# Substitutions in an antibody Fv against an ImmA/IrrE metallo-endopeptidase

The target is an ImmA/IrrE family metallo-endopeptidase from Culicoidibacter larvae.

Target sequence: MIEKIYDMVGSYDVCDIANRFGITITEVHPSLLSELGMIIPKLRTVYVREDLSPNLFEYTVAHELGHFFLHGHLVNNELYFSGFKGKLEKEANDFAIALVAKHHSIPEKQVKFYLNDTFPFLKLA

Starting heavy chain (HC) and light chain (LC), each numbered sequentially: VH: QVQLQESGPGLVKPSETLSLTCAVSGHRINRTYYWGWIRQPPGRGLEWIGSIDVRGRSTTNPSLKSRATISVDTSKNQFSLKLNSVTAADTAVYYCARLMFPFGSFAYWGQGTLVTVSS VL: DIQLTQSPSFLSASVGDRVTIICRASQGIEFYLAWYQQKPGKAPKLLIYAGDNLRSGVPSRFSGSGSGTEFTLTISSLQPEDFATYYCQQDNSDPLTFGQGTKVEIK

A model of the two together, with the target as the first chain:
């Protein structure tokens, strides 16, 4: 998946990928979004909190792009989902770790280690 | 491929303001990176001056006692350093650099520019 | 502030020698340690990040090890282009700090 995206975009940068696929990244005040980010695929819009550091912004957008590319046919259903969400979130997490790793030419294990150490609230398996 | 190039006066008088600009090419300054300034006095080691993100959120080395201001201009794809009230101790080669995510290492550096503080 | 101290500050070596440089941190920094090579008149070049990760394109004769407070840069067989000054740098906490440097010269 990620290599096919790279073949189309020429970049692993989440901002370049979003732009190439017509996805708008909109930053919002933390009072308007309890999660770090969310995607609305019908609107081709990722909403992301404006108070994120660059590293957390990249991971968060990569996570929402994971939902767009892997779960696009299911995402509207997810607005109302329950235990099924855990699997989809793990797949989006794995996608995000892989994309960030490719972008920086760093092993996925080191990206996961950094994110868990720096942002322990992410609880990445 | 990202390239960084420092520019600014090579000579600054004591008590004046040192002002440098880093032009970024091959990549847009965007939300996913920190951009930094590092200096090196002649024959001496490296000192981190500070870093900034595209939203203008910056951190600076406390050793500079708030004399350093870092800013970004996305329309010009540039970021800048101002260092107030300079003395001879501020004579150094100044480098701009991009931080490597996820670790705060500097993988991309400008070639450096010498700034001499002298009367 | 985290102080980094390198040992030795200066060494003289011959081509083919195994070279070891130590960086000690004043407090624990886990794995948040990088190594740079700098030649006169040039910007530093990142060799190793996160303690032991070799940057893409850096020769395999360079390796890093250690964690916590003590880190080592090793050059397994010194080459002519390796005569330079080497710096460690921590990114565990702000301010980001560098070691004082280790100058490797030809014997």
């Amino acid at each position: 998946m990620i290599e096919k995206i790279y073949d189309m975009v020429g970049s692993y940068d989440v901002c370049d990928i979003a732009n190439r696929f017509g996805i708008t990244i909109t930053e919002v005040h933390p009072s308007l979004l309890s999660e770090l980010g969310m995607i609305i695929p019908k609107l081709r819009t990722v909403y992301v909190r404006e108070d994120l550091s660059p590293n957390l912004f990249e991971y968060t957008v990569a996570h929402e792009l994971g939902h767009f590319f892997l779960h696009g046919h299911l995402v509207n259903n997810e607005l109302y989902f329950s235990g099924f969400k855990g699997k989809l979130e793990k797949e989006a997490n794995d996608f995000a770790i892989a994309l960030v790793a490719k972008h920086h030419s760093i092993p996925e294990k080191q990206v996961k280690f950094y994110l868990n150490d720096t942002f322990p609230f992410l609880k990445l398996a | 491929q990202v390239q960084l190039q420092e520019s600014g006066p090579g000579l600054v008088k004591p008590s004046e303001t040192l002002s440098l600009t880093c032009a970024v090419s091959g990549h847009r300054i965007n939300r996913t990176y920190y951009w930094g300034w590092i200096r090196q006095p002649p024959g001496r080691g490296l000192e981190w001056i500070g870093s900034i993100d595209v939203r203008g959120r910056s951190t600076t080395n406390p050793s500079l006692k708030s004399r350093a201001t870092i800013s970004v201009d996305t329309s010009k794809n540039q970021f800048s350093l101002k260092l107030n009230s300079v003395t001879a101790a501020d004579t150094a080669v100044y480098y701009c650099a991009r931080l490597m995510f996820p670790f705060g290492s500097f993988a991309y550096w400008g070639q450096g520019t010498l700034v001499t503080v002298s009367s | 502030d985290i102080q980094l101290t390198q040992s030795p500050s200066f060494l003289s070596a011959s081509v083919g020698d195994r070279v070891t440089i130590i960086c000690r941190a004043s407090q624990g920094i886990e794995f948040y340690l990088a190594w740079y090579q700098q030649k006169p008149g040039k910007a530093p070049k990142l060799l190793i990040y996160a303690g032991d990760n070799l940057r893409s394109g850096v020769p395999s004769r360079f390796s890093g090890s250690g964690s916590g407070t003590e880190f080592t840069l090793t050059i397994s067989s010194l080459q002519p282009e390796d005569f330079a000054t080497y710096y460690c740098q921590q990114d565990n906490s702000d301010p980001l700090t560098f070691g004082q440097g280790t100058k490797v010269e030809i014997k």

All structures and binding effects here are inferred by computation, not observed in experiments.

## CDR-H2 and the edges of the interface

The first mutant, HC R55N, is expected to bind more tightly than the starting design. HC Arg55 forms salt bridges with target Glu27 and Glu50, whereas the shorter, neutral asparagine hydrogen-bonds to Glu27. A compact polar group may suit this spot better than a long, flexible cation, although contacts also shift in other loops. This mutant becomes the baseline.

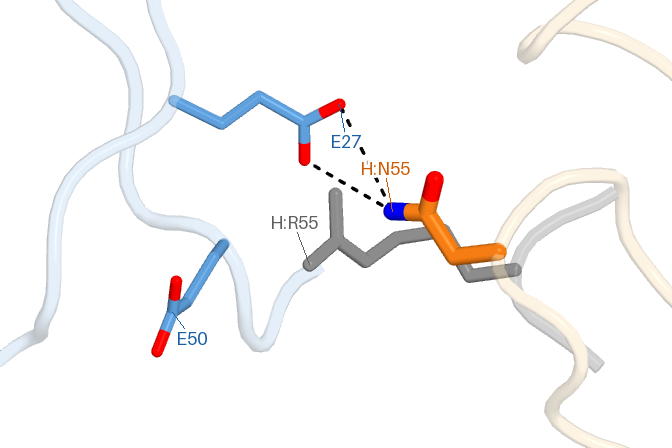
HC R55N beside target Glu27 and Glu50, with the old side chain in gray, the new one in orange and target residues in blue. These views use one predicted model apiece and draw its polar contacts as dashes; the description keeps to bonds found in a majority of the models.

With HC R57Y/LC Y32M, the predicted interaction is severely undermined. In the baseline, HC Arg57 hydrogen-bonds to the backbone of target Glu50 and rests against Asp51, while LC Tyr32 touches target Tyr114 and hydrogen-bonds to Asp117. The mutant cannot be placed reliably on the target, so its contacts are unknown. Neither substitution can be blamed alone, and both are dropped.

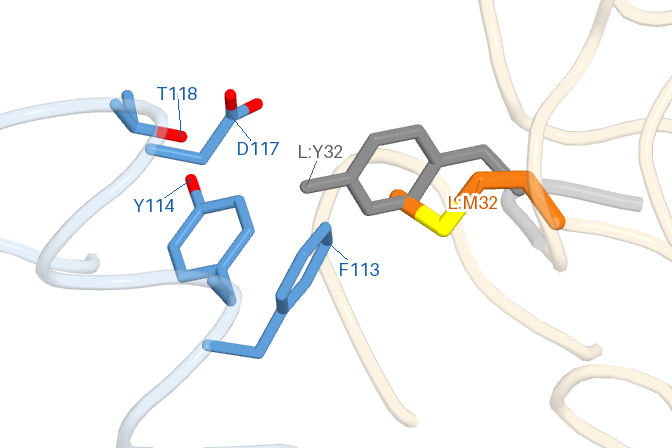
LC Y32M with target Phe113, Tyr114, Asp117 and Thr118.

## CDR-H3 and the target helices

The HC N30R/F101S mutant loses predicted affinity. HC Arg30 replaces a hydrogen bond to target Asp13 with salt bridges to Asp13 and Asp16. HC Ser101 makes hydrogen bonds but gives up the phenylalanine's packing against target Asn55, Val100, His104 and Tyr114. Losing that nonpolar cover may outweigh the added charge pairs. The baseline stands.

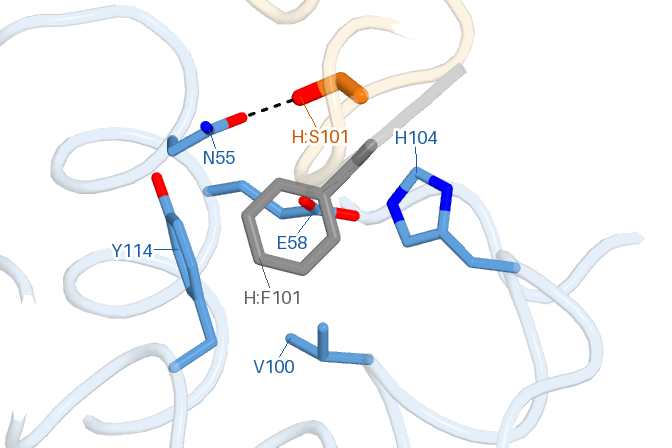
HC F101S with target Asn55, Glu58, Val100, His104 and Tyr114.

I read HC F101S/P102L as a gain for predicted binding. HC Ser101 now hydrogen-bonds to target Glu58 and His104. Where HC Pro102 touches target Ile106 and Tyr114, leucine reaches Val111 and all four residues that the phenylalanine covered. Leucine appears to take over the packing, freeing serine for polar contacts. The pair is carried forward.

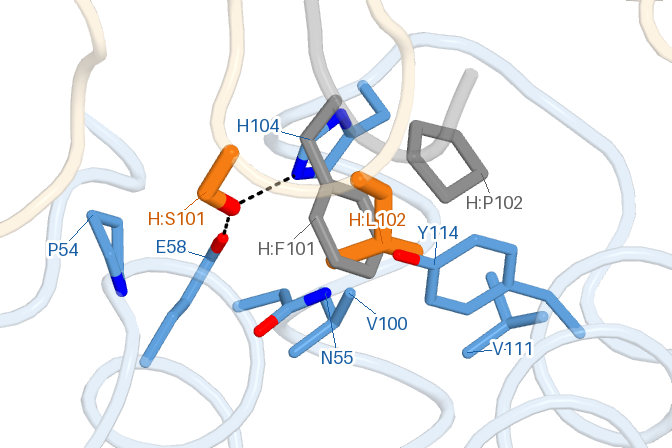
HC F101S/P102L with target Pro54, Asn55, Glu58, Val100, His104, Val111 and Tyr114.

## CDR-L1 beside target Asp117

LC E30K makes the Fv bind about the same in the model. LC Glu30 lies against target Phe113, close to the like-charged Asp117. Lysine keeps the Phe113 contact and forms a salt bridge with Asp117, but HC Asn30 and Thr32 lose hydrogen bonds to target Asp13. The changes may cancel, or the charge pair may be worth little. It is not kept.

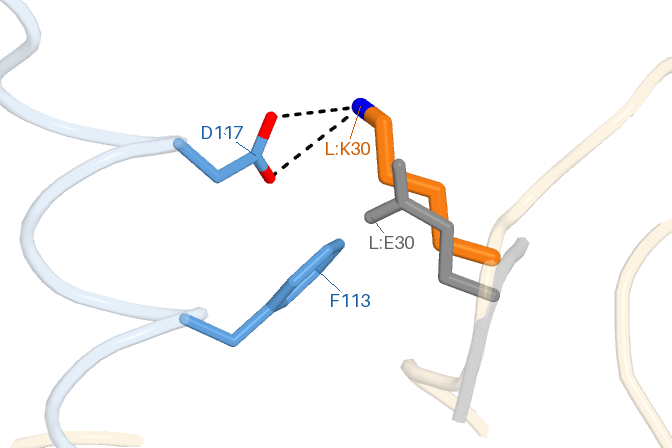
LC E30K with target Phe113 and Asp117.

One would expect LC E30G to bind about as tightly as the baseline. Glycine removes both the contact with target Phe113 and the negative charge near Asp117, which suggests that the glutamate contributes little overall. LC Glu30 stays.

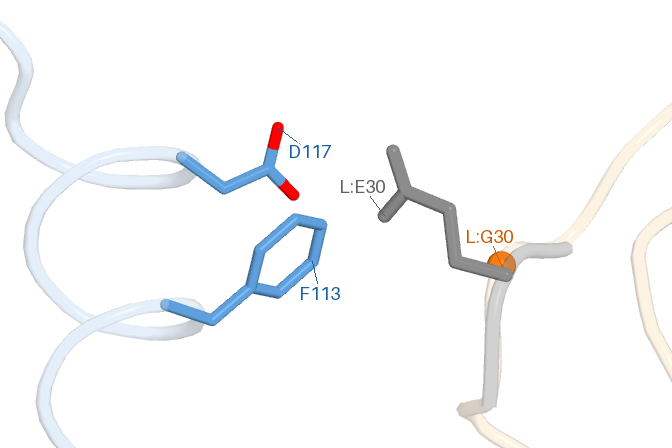
LC E30G with target Phe113 and Asp117.

## In and around the CDR3 loops

Due to HC Y34I/F103Y, the modelled interaction weakens. HC Ile34 touches target Pro54, as the tyrosine does in the baseline. HC Tyr103 keeps target Ile106 and adds a hydrogen bond to the Gln110 backbone, but loses the phenylalanine's contact with Tyr114. Elsewhere, HC Asn55 loses its hydrogen bond to target Glu27. The new hydroxyl may draw the ring away from useful packing, though either substitution could be responsible. Both are discarded.

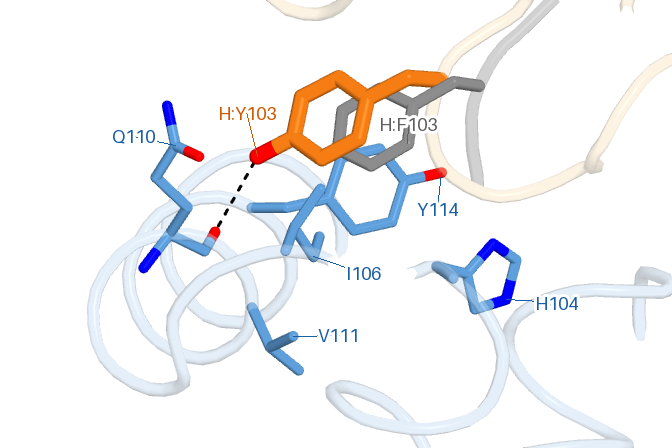
HC F103Y with target His104, Ile106, Gln110, Val111 and Tyr114.

The HC L99A/LC N92R mutant gains predicted affinity. LC Asn92 has no lasting contact with the target, whereas arginine reaches target Asp117 and forms a salt bridge. HC position 99 makes no consistent contact as either leucine or alanine. The salt bridge is the visible explanation, but an indirect effect of alanine on CDR-H3 is also possible. Both substitutions join the baseline.

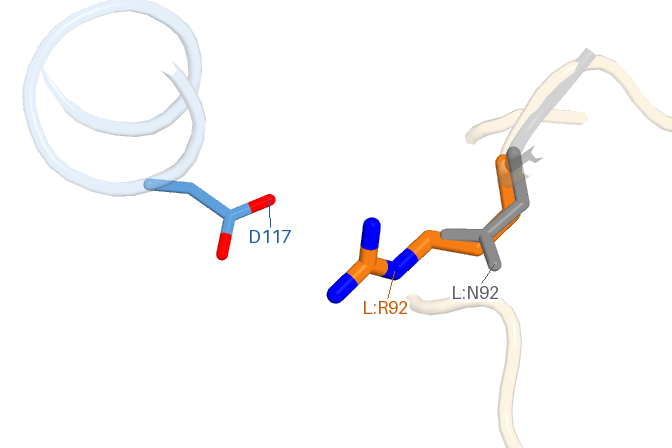
LC N92R with target Asp117.

## Across CDR-H1 and CDR-H3

As I read the prediction, HC N30R alone makes little difference to binding. HC Asn30 only grazes target Asp13 and Cys15, while arginine again pairs with Asp13 and Asp16. Salt bridges often repay little more than the cost of shedding water, which may apply here. The result also hints that F101S drove the earlier N30R/F101S loss, though the baseline has since changed. Arginine is not adopted.

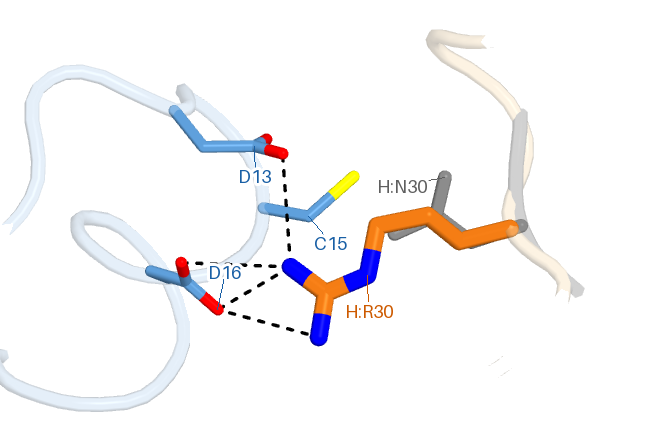
HC N30R with target Asp13, Cys15 and Asp16.

HC A107D leaves computed binding essentially unchanged. Neither alanine nor aspartate engages the target steadily from this end of CDR-H3, which probably explains the tolerance. The baseline keeps alanine.

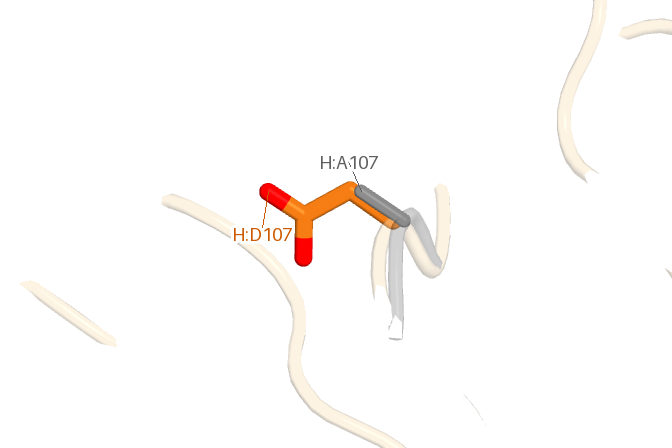
HC A107D, with no target residue near enough to be drawn.

One would expect HC S101F/LC P95L to bind far more weakly than the baseline. The restored HC Phe101 contacts target Asn55, Glu58, Val100 and His104 but lacks serine's hydrogen bond to Glu58. Its neighbour, HC Leu102, loses target Val100 and a backbone hydrogen bond to Tyr114, so two large side chains may be competing for one surface. LC position 95 has no stable target contact either way, yet removing its proline could distort CDR-L3. Neither substitution is kept.

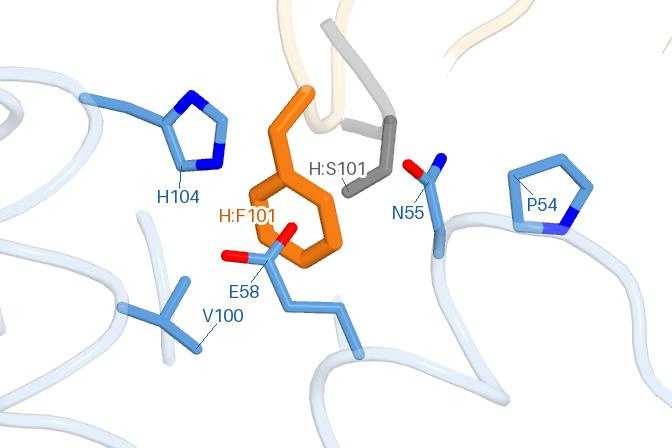
HC S101F with target Pro54, Asn55, Glu58, Val100 and His104.

Due to HC Y33P, the predicted interaction is sharply undermined. HC Tyr33 hydrogen-bonds to target Asp13, whereas proline touches target Pro54 instead. Nearby, HC Arg31 leaves target Glu27 and the Leu52 backbone for Asp13 and Asp16. Proline restricts the backbone and plausibly reshapes CDR-H1, spreading the effect beyond one side chain. Tyrosine stays.

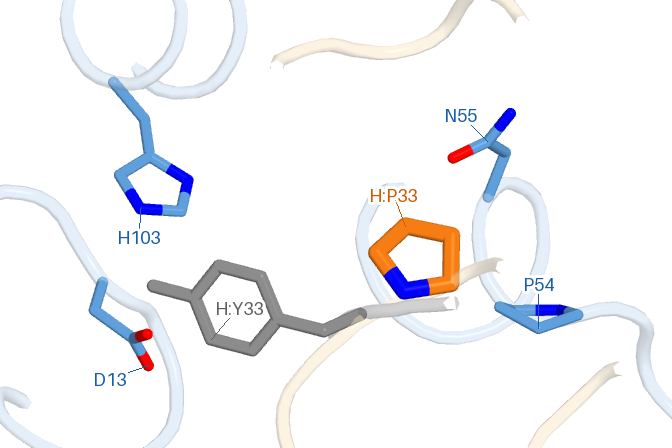
HC Y33P with target Asp13, Pro54, Asn55 and His103.

## Position 30 of each chain

The LC E30D mutant roughly keeps its predicted affinity. The shorter aspartate loses target Phe113 while its charge remains near Asp117. As with lysine and glycine, the position seems tolerant, and the baseline is unchanged.

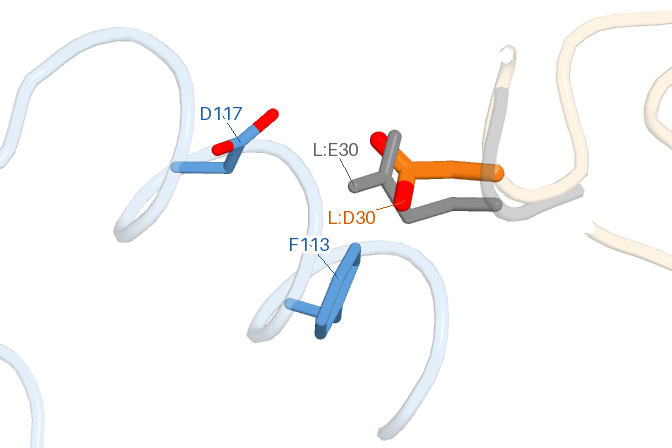
LC E30D with target Phe113 and Asp117.

I see HC N30R/LC E30K as a non-event for predicted binding. HC Arg30 turns a glancing contact into salt bridges with target Asp13 and Asp16, and LC Lys30 turns a like-charge pairing with target Asp117 into another salt bridge. Even together, these complementary charges bring no clear benefit, so neither is carried forward.

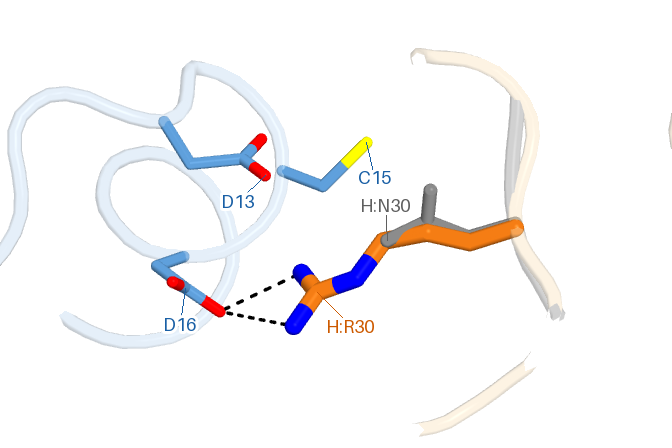
HC N30R with target Asp13, Cys15 and Asp16.

## The whole interface

The best design carries HC R55N/L99A/F101S/P102L and LC N92R. It is predicted to bind far better than the start, with a confidently modelled interface.

Final sequences: VH: QVQLQESGPGLVKPSETLSLTCAVSGHRINRTYYWGWIRQPPGRGLEWIGSIDVNGRSTTNPSLKSRATISVDTSKNQFSLKLNSVTAADTAVYYCARAMSLFGSFAYWGQGTLVTVSS VL: DIQLTQSPSFLSASVGDRVTIICRASQGIEFYLAWYQQKPGKAPKLLIYAGDNLRSGVPSRFSGSGSGTEFTLTISSLQPEDFATYYCQQDRSDPLTFGQGTKVEIK

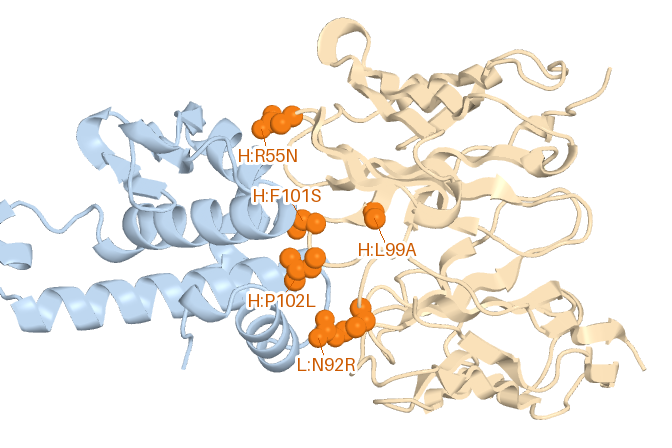
The final complex, with the target in pale blue, the binder in pale orange and side chains that differ from the start as orange spheres.

The predictions favor one large hydrophobic side chain against target Val100, His104 and Tyr114, best supplied here by HC Leu102 beside a small, polar HC Ser101 that bonds to target Glu58. They also favor a compact amide at HC 55 facing target Glu27 and, as a pair, HC Ala99 with LC Arg92, the latter reaching target Asp117.

They support retaining HC Tyr33 for target Asp13, with HC Arg31 directed at target Glu27. HC Tyr34, Arg57 and Phe103 and LC Tyr32 and Pro95 also look worth keeping, although each is changed only within a pair.

The predictions argue against proline at HC 33, and against making HC 101 and 102 both bulky or both small. Extra salt bridges from position 30 of either chain offer no clear predicted gain.